The starting design is an 87-residue minibinder that lays two helices across the strands and loops of its target, a DUF5642 domain-containing protein from Nocardioides.

Starting design: MFNLDKLKGLSPEERKQKIFAMVWLFLIRLGVDAVRASKAVNEMKQFLEENPDADPDEIEEAMIEIIEEAVEENEEDDDYFDDFDDD

Target: MRRLVLACALALTVSGCSQEAPPASTPGAPSASTSASPSASATTIPESFPLADGMAMYDRVDVSPRTIGMRALDFCGRKPLRGLKPADRLAAEASGEESASTRDLMLFDDADPPAAVLDDIRAAAAACPAQETGPGSRLLTEVRDSTLGPDAATVLHTYEQDGAIGIGAEIIDVVRVGRALLVTSAYAEWDPRTSLDDGISEQAEQLETIVAAMSIFADG

Predicted complex (target, then binder):
Amino acid sequence: MRRLVLACALALTVSGCSQEAPPASTPGAPSASTSASPSASATTIPESFPLADGMAMYDRVDVSPRTIGMRALDFCGRKPLRGLKPADRLAAEASGEESASTRDLMLFDDADPPAAVLDDIRAAAAACPAQETGPGSRLLTEVRDSTLGPDAATVLHTYEQDGAIGIGAEIIDVVRVGRALLVTSAYAEWDPRTSLDDGISEQAEQLETIVAAMSIFADG
Amino acid sequence: MFNLDKLKGLSPEERKQKIFAMVWLFLIRLGVDAVRASKAVNEMKQFLEENPDADPDEIEEAMIEIIEEAVEENEEDDDYFDDFDDD
């Protein structure tokens, strides 16, 4: 009953189909292509996906389906990325003399796994504001809302030694769009008191085009 | 490996902080989690305290050993993806 009603509603709500889709030759709906087409947008990330956009300022940039150098996450022993089995993945790695960035894109078969991972990252990071990492040494973790969207979070790592904040920070952005999860990391010699907020804004701006490109995964 | 020329002209504290940043950066590049990176920085701190007269070659050797151990621990404990090296 409900599925027949939904099918009928789909057919009825396509009341504009006689005006919007006059020709079957319209190129605007490649998703009408068979799933066997090389697009593989249902189960794979396109090779043309712009994961490395904005990284040209680094000395080295590499894009690969391999995960060597992929960012690991650990919040007081909780490891939200451990054991994930995405249907497809793509990584971008970039490094400069005093900075590094990674972007890990994971595509799942549906939207539930990436939503759960985002929630787990938020919860794990929020539950671990500080972790002892040796005598007089602490890793500090902060979770912030992200400007990249409602299904996004920013996680900051800074460190403390002998009561003094060290130079350098890591900015982690996590963004879900439908069936896809993007986890990024950027490290530079940001000062938590002065330049870190600018770094956070710069990372979000660099990721805007990546997040927009992830809209092809939104049908989950 | 490391550009230790960047340490020239720094105060003792600035030099120490720069060494720590180099260790952290290198581990981030290799995908090592921040907990292990912070532990490695602390090990480097202990090395410098125990070896105040270490020359640049000794410092670089210690950085390499500390980083290699952190990477090995990360690979043993973190199984984020099946990383076959079938290249």
């Amino acid at each position: 009953m409900r599925r027949l009603v939904l099918a009928c509603a789909l057919a009825l709500t396509v009341s504009g189909c006689s005006q919007e889709a006059p020709p079957a030759s319209t190129p605007g709906a490649p998703s009408a292509s068979t799933s066997a087409s090389p697009s593989a947008s249902a189960t794979t990330i396109p090779e043309s996906f712009p994961l490395a956009d904005g990284m040209a300022m680094y000395d080295r940039v590499d894009v690969s389906p391999r995960t060597i150098g992929m960012r690991a996450l650990d919040f007081c022993g909780r490891k939200p990325l451990r054991g994930l089995k995405p249907a497809d993945r793509l990584a971008a790695e970039a490094s400069g003399e005093e900075s590094a960035s990674t972007r890990d894109l994971m595509l799942f078969d549906d939207a539930d796994p990436p939503a759960a991972v985002l929630d787990d990252i938020r919860a794990a990071a929020a539950a671990c504001p500080a972790q002892e990492t040796g005598p007089g040494s602490r890793l500090l973790t902060e979770v912030r809302d992200s400007t990249l969207g409602p299904d996004a979070a920013t996680v900051l790592h800074t460190y403390e030694q002998d009561g003094a904040i060290g130079i350098g920070a890591e900015i982690i952005d996590v963004v879900r769009v439908g069936r896809a999860l993007l986890v990024t990391s950027a490290y530079a010699e940001w000062d938590p008191r002065t330049s870190l907020d600018d770094g956070i804004s710069e990372q979000a701006e660099q990721l805007e085009t990546i997040v927009a490109a992830m809209s092809i995964f939104a049908d989950g | 490996m490391f550009n230790l020329d960047k340490l020239k002209g720094l105060s003792p504290e600035e030099r120490k902080q720069k060494i720590f940043a180099m260790v952290w950066l290198f581990l981030i590049r290799l995908g090592v989690d921040a907990v292990r990176a912070s532990k490695a920085v602390n090990e480097m701190k202990q090395f410098l305290e125990e070896n105040p007269d270490a020359d640049p070659d000794e410092i670089e050797e210690a950085m390499i050993e500390i980083i290699e151990e952190a990477v090995e621990e990360n690979e043993e404990d973190d199984d984020y993806f099946d990383d076959f090296d079938d290249d």

Nothing here is measured: all structures and effects on binding are a model's predictions.

In binder helix 1, Trp24, Leu25 and Ile28 gather around target Tyr187. Helix 2 runs past target Leu139, Thr133 and Gln161, and an acidic tail reaches the target loop around Arg82. Every edit is made to the binder, on the best version so far, called the working design.

## Round 1: Position 79

What happens on changing aspartate 79 to glutamate?

Prediction: The design ranks about the same, and the edit is dropped. Asp79, in the tail, shares a backbone hydrogen bond with target Gly83. Glu79 finds no lasting partner, so that bond appears dispensable.

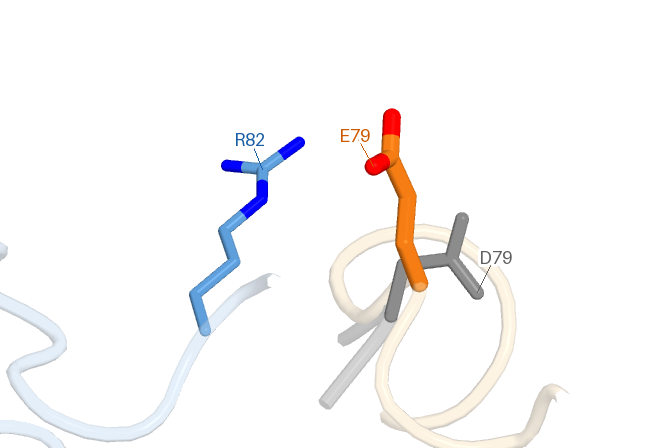
Aspartate 79 to glutamate near target Arg82, with the old side chain gray, the new one orange and the target blue. Each close-up shows one of several predicted models, with close polar atoms joined by dashes; some don't hold up in repeat predictions, and the text doesn't count them.

## Round 2: Position 42

How does asparagine 42 to histidine fare in helix 2?

Prediction: The modelled interface improves, and this becomes the working design. Asn42 rests against target Gly134 and Ser137. Histidine keeps both, reaches target Pro135 and hydrogen-bonds to Ser137. Its ring plausibly covers this turn more fully than the smaller amide.

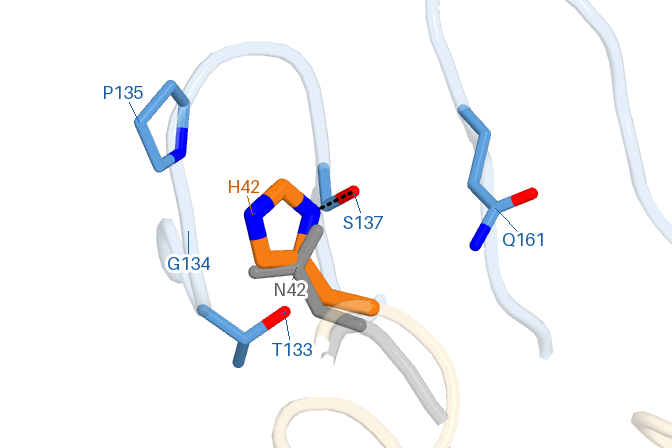
Asparagine 42 to histidine beside target Gly134, Pro135 and Ser137.

## Round 3: Position 6

What does lysine 6 to leucine do?

Prediction: Modelled binding is essentially unchanged, and lysine stays. From its loop, Lys6 forms salt bridges with target Glu97 and Glu98. Leucine loses these but still touches Glu97. Such charge pairs may add little when water competes for them.

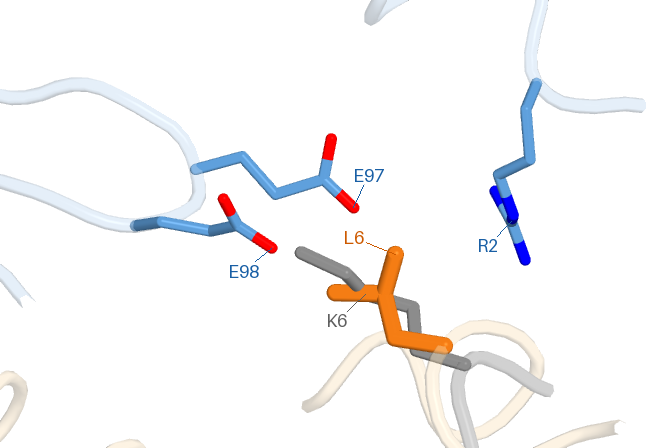
Lysine 6 to leucine beside target Glu97 and Glu98.

## Round 4: Position 20

What follows from phenylalanine 20 to tryptophan in helix 1?

Prediction: The edit is predicted to impair binding and is discarded. Either ring lies against target Tyr159 and Gln161. Binder Asp77 loses a backbone hydrogen bond to target Lys79, but that also happens without penalty in round 3. The contacts leave this result unexplained.

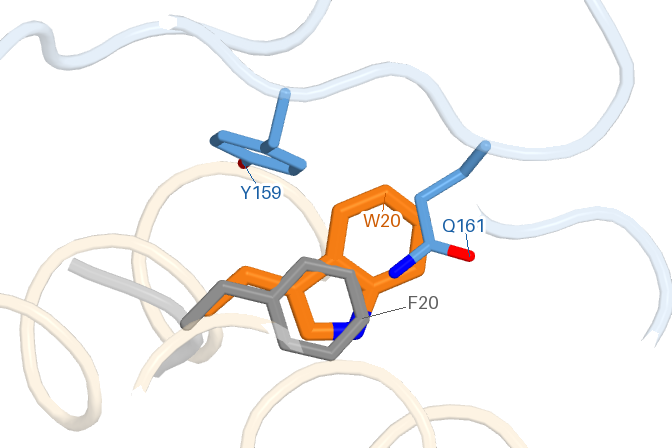
Phenylalanine 20 to tryptophan beside target Tyr159 and Gln161.

## Round 5: Positions 45 and 77

How do lysine 45 to valine and aspartate 77 to tyrosine fare together?

Prediction: Modelled binding is far weaker, and neither is kept. In helix 2, Val45 still meets target Gln161 but cannot replace lysine's salt bridge to target Asp162. In helix 3, Tyr77 gives up aspartate's backbone hydrogen bonds to target Lys79 and Arg82. Either edit could be responsible.

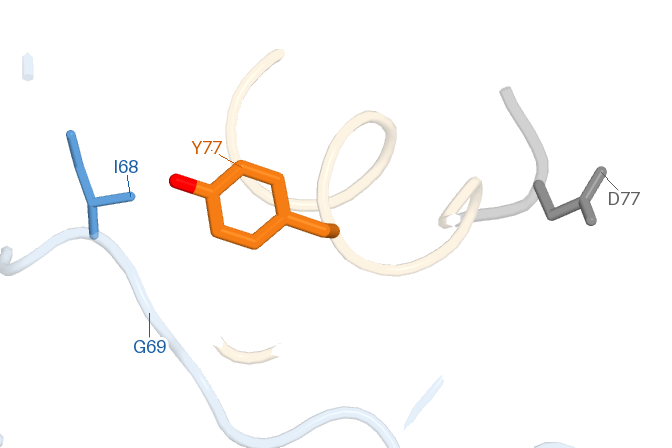
Aspartate 77 to tyrosine near target Ile68 and Gly69, with the old binder overlaid on the new pose.

## Round 6: Positions 34 and 45

What about alanine 34 to leucine with lysine 45 to phenylalanine, both in helix 2?

Prediction: The pair ranks far lower and is dropped. Leu34 puts more bulk against alanine's partners, target Leu139 and His157, while Phe45 loses hold of target Gln161 and Asp162. Losing that salt bridge again suggests it matters, though crowding at position 34 could also contribute.

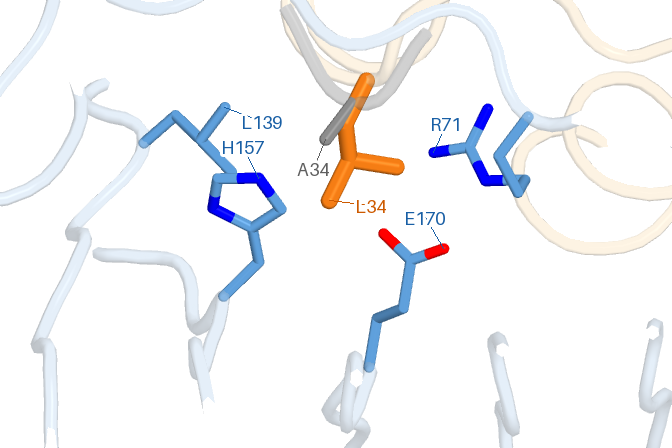
Alanine 34 to leucine beside target Leu139 and His157.

## Round 7: Position 34

What does alanine 34 to tyrosine do alone?

Prediction: The modelled interface deteriorates sharply, so alanine stays. Tyrosine reaches beyond target Leu139 and His157 to Glu170 and Tyr187, but binder Asp33, Val35 and Ser38 lose their respective packing with target Asp74, Gln131 and Leu139. A large residue probably wedges the start of helix 2 out of place.

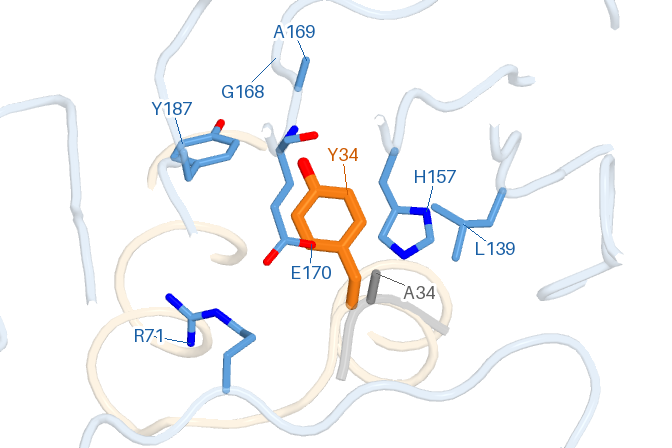
Alanine 34 to tyrosine among target Leu139, His157, Glu170 and Tyr187.

## Round 8: Positions 36 and 38

How does helix 2 respond to arginine 36 to threonine plus serine 38 to aspartate?

Prediction: The ranking holds level, and neither is adopted. Removing Arg36 ends both a salt bridge with target Asp74 and a likely repulsion from target Lys79, which may cancel. Asp38 preserves serine's hydrogen bond to target Thr133.

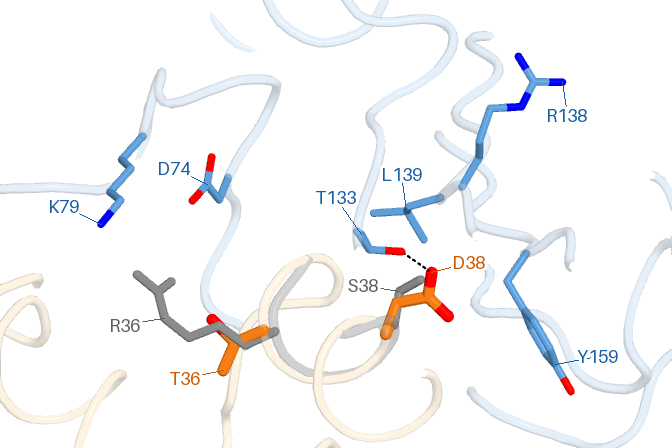
Arginine 36 to threonine and serine 38 to aspartate near target Asp74, Lys79, Thr133 and Leu139.

## Round 9: Position 39

What comes of lysine 39 to threonine?

Prediction: The edit is predicted to be harmless, but is not kept. Lys39 leans from helix 2 onto target Thr133, which the shorter threonine only grazes. That contact seems to contribute little.

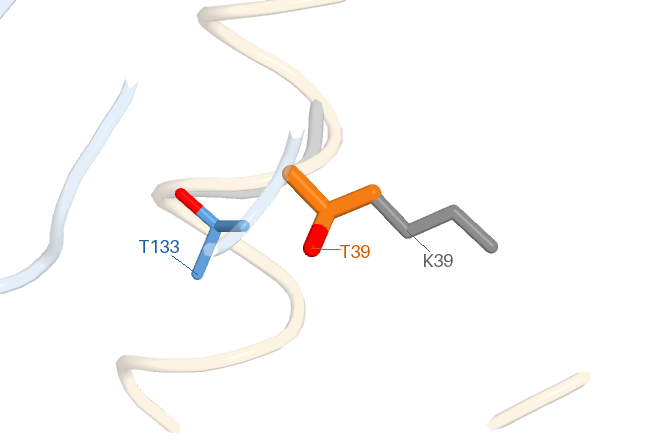
Lysine 39 to threonine near target Thr133, with the old binder overlaid on the new pose.

## Round 10: Position 17

How does glutamine 17 to histidine fare in helix 1?

Prediction: Expected binding is much the same, and glutamine remains. Its amide hydrogen-bonds to target Tyr159 and the backbone of target Ile167. Histidine instead rests against Ile167, perhaps an even trade.

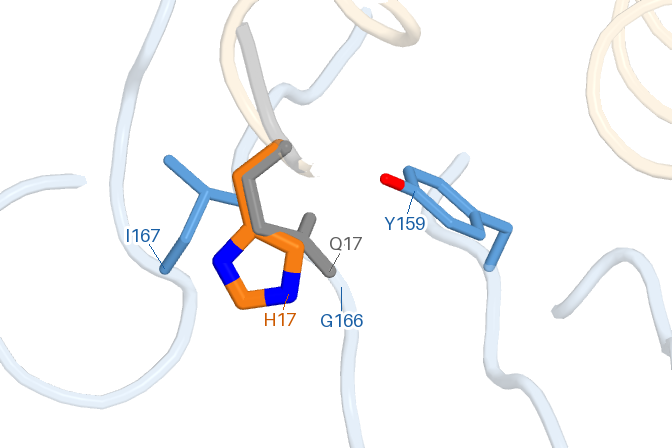
Glutamine 17 to histidine beside target Tyr159, Gly166 and Ile167.

## Round 11: Positions 33 and 42

What happens with aspartate 33 to serine and histidine 42 to tyrosine?

Prediction: The pair ranks alongside the working design and is set aside. Ser33, in the loop before helix 2, removes a negative charge near target Asp74. Tyr42 covers target Gly134, Pro135 and Ser137 without histidine's hydrogen bond, suggesting that the ring matters more than the bond.

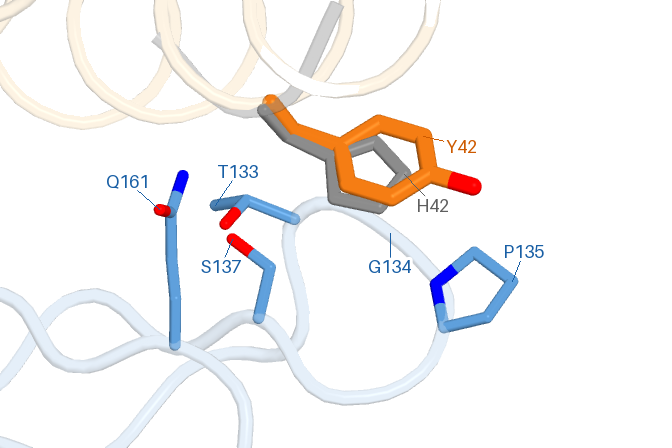
Histidine 42 to tyrosine beside target Gly134, Pro135 and Ser137.

## Round 12: Position 33

What about aspartate 33 to tyrosine?

Prediction: Computed binding hardly changes, and aspartate stays. Tyrosine removes the like charge beside target Asp74 and adds contacts with target Leu73 and Lys79. However, the binder shifts and its Val35 leaves Asp74, possibly offsetting the gains.

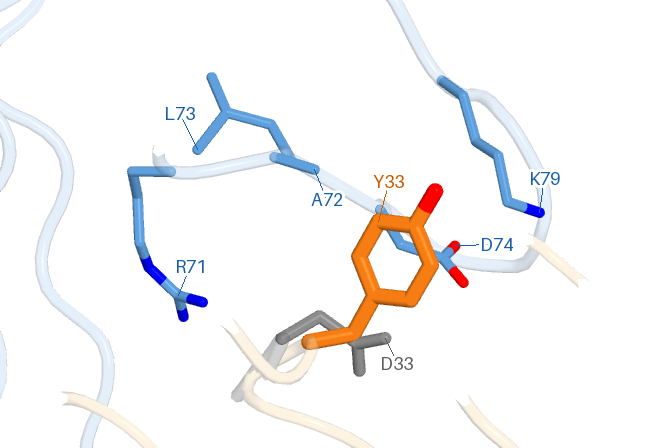
Aspartate 33 to tyrosine near target Ala72, Leu73, Asp74 and Lys79, with the old binder overlaid on the new pose.

## Round 13: Positions 35 and 83

How do valine 35 to leucine and aspartate 83 to proline fare?

Prediction: Together they are predicted to be neutral, and neither is retained. In helix 2, Leu35 keeps target Gln131 while swapping target Asp74 for Leu139. Tail residue 83 only brushes the target in either form, so little seems to be at stake there.

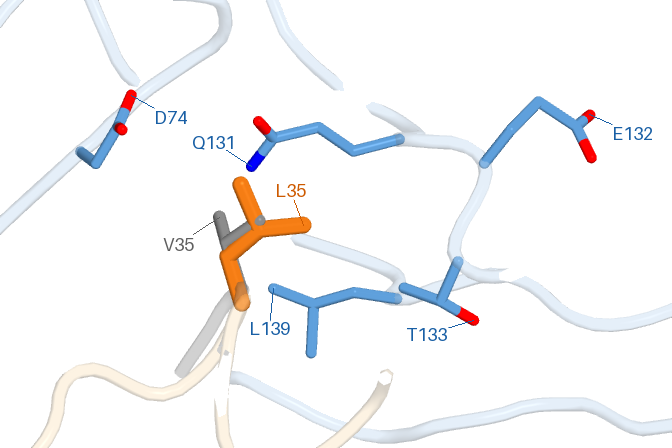
Valine 35 to leucine among target Asp74, Gln131 and Leu139.

## Round 14: Positions 28 and 38

What follows from isoleucine 28 to tyrosine with serine 38 to threonine?

Prediction: Modelled binding is stronger, and both enter the working design. In helix 1, Ile28 meets only target Tyr187. Tyr28 also reaches target Arg71, Ala100, Ser101, Glu170 and Ser185. It hydrogen-bonds to target Ser185 and the Thr102 backbone, and through its own backbone to Arg71.

Thr38 stays against target Thr133 and Leu139 but loses serine's hydrogen bond. Tyrosine, whose ring and hydroxyl suit a partly polar strand surface, is the likelier source of the gain, although neither edit is tested alone.

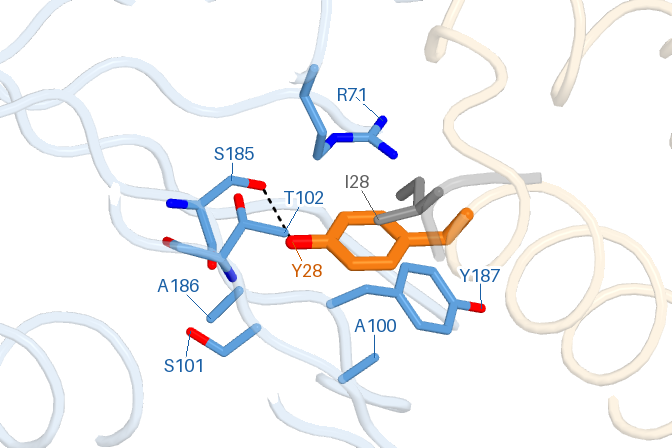
Isoleucine 28 to tyrosine among target Arg71, Ala100, Thr102, Ser185 and Tyr187.

## Round 15: Positions 29 and 80

What do arginine 29 to lysine and tyrosine 80 to glutamate do?

Prediction: The ranking is about even, and both are dropped. In helix 1, Lys29 preserves arginine's contact with target Ser95 and hydrogen bond to the Gly96 backbone, adding target Ala100. In the tail, Glu80 abandons target Met70, Arg71 and Ala72. The binder repositions and its Phe81 gains target Arg82, which may compensate.

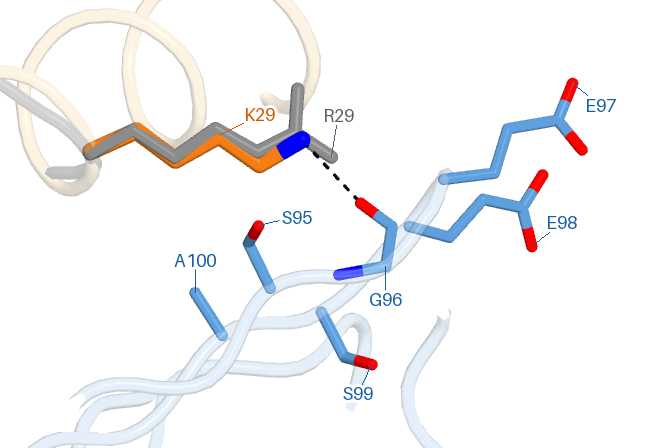
Arginine 29 to lysine beside target Ser95, Gly96 and Ala100.

## Round 16: Positions 21 and 80

What if alanine 21 to phenylalanine accompanies tyrosine 80 to glutamate?

Prediction: The modelled interface is about as good, and the working design stands. In helix 1, Ala21 touches target Glu189, while phenylalanine also spreads over target Glu98, Gly168, Tyr187 and Ala188. Glu80 again loses tyrosine's contacts. The effects may cancel, or both may be small.

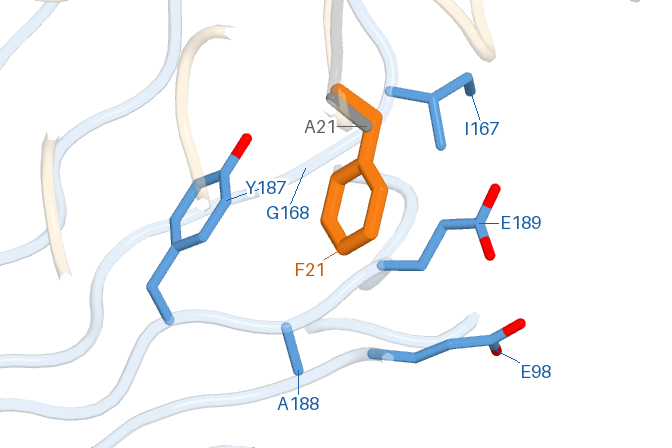
Alanine 21 to phenylalanine among target Glu98, Gly168, Tyr187 and Glu189.

## Round 17: Position 82

How does aspartate 82 to glutamate fare?

Prediction: No real change in binding is expected, and aspartate remains. Asp82 scarcely reaches target Lys85, whereas the longer glutamate forms a salt bridge with it. In a presumably mobile tail, that pairing may be worth little.

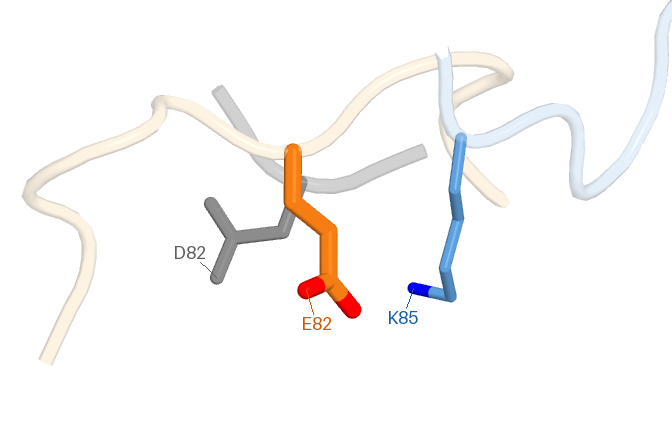
Aspartate 82 to glutamate beside target Lys85.

## What this target wants

The best design comes from round 14 and ranks far higher than the start. It carries asparagine 42 to histidine, isoleucine 28 to tyrosine and serine 38 to threonine, and its interface is predicted with confidence.

Final design: MFNLDKLKGLSPEERKQKIFAMVWLFLYRLGVDAVRATKAVHEMKQFLEENPDADPDEIEEAMIEIIEEAVEENEEDDDYFDDFDDD

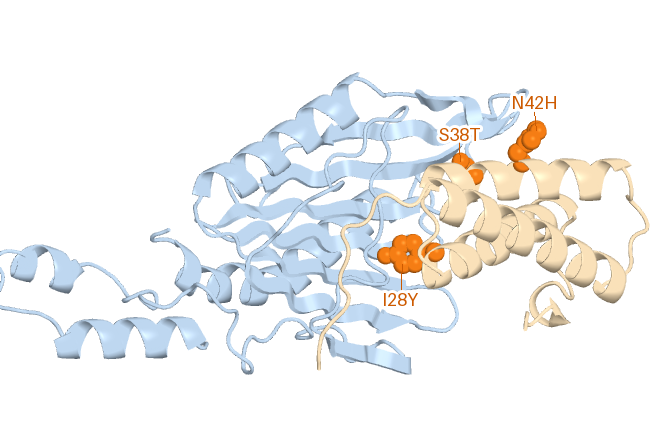
The final complex, with the target pale blue, the binder pale orange and the changed side chains as orange spheres.

The predictions favor an interface carried by the binder's first two helices. In helix 1, that means tyrosine at 28 reaching target Thr102 and Ser185, tested only alongside threonine at 38. The unedited binder residues Trp24 and Leu25 supply hydrophobic contact with target Tyr187. In helix 2, the predictions favor a small residue at 34, a ring such as histidine at 42, and probably lysine at 45 facing target Asp162.

They argue against tryptophan at binder position 20, bulk at 34 and, less certainly, hydrophobic replacements at 45 or tyrosine at 77. Salt bridges from binder positions 6 and 82 make little predicted difference. Extra contacts alone do not ensure stronger predicted binding: a larger side chain seems to help only where it suits the target surface and leaves its helix seated.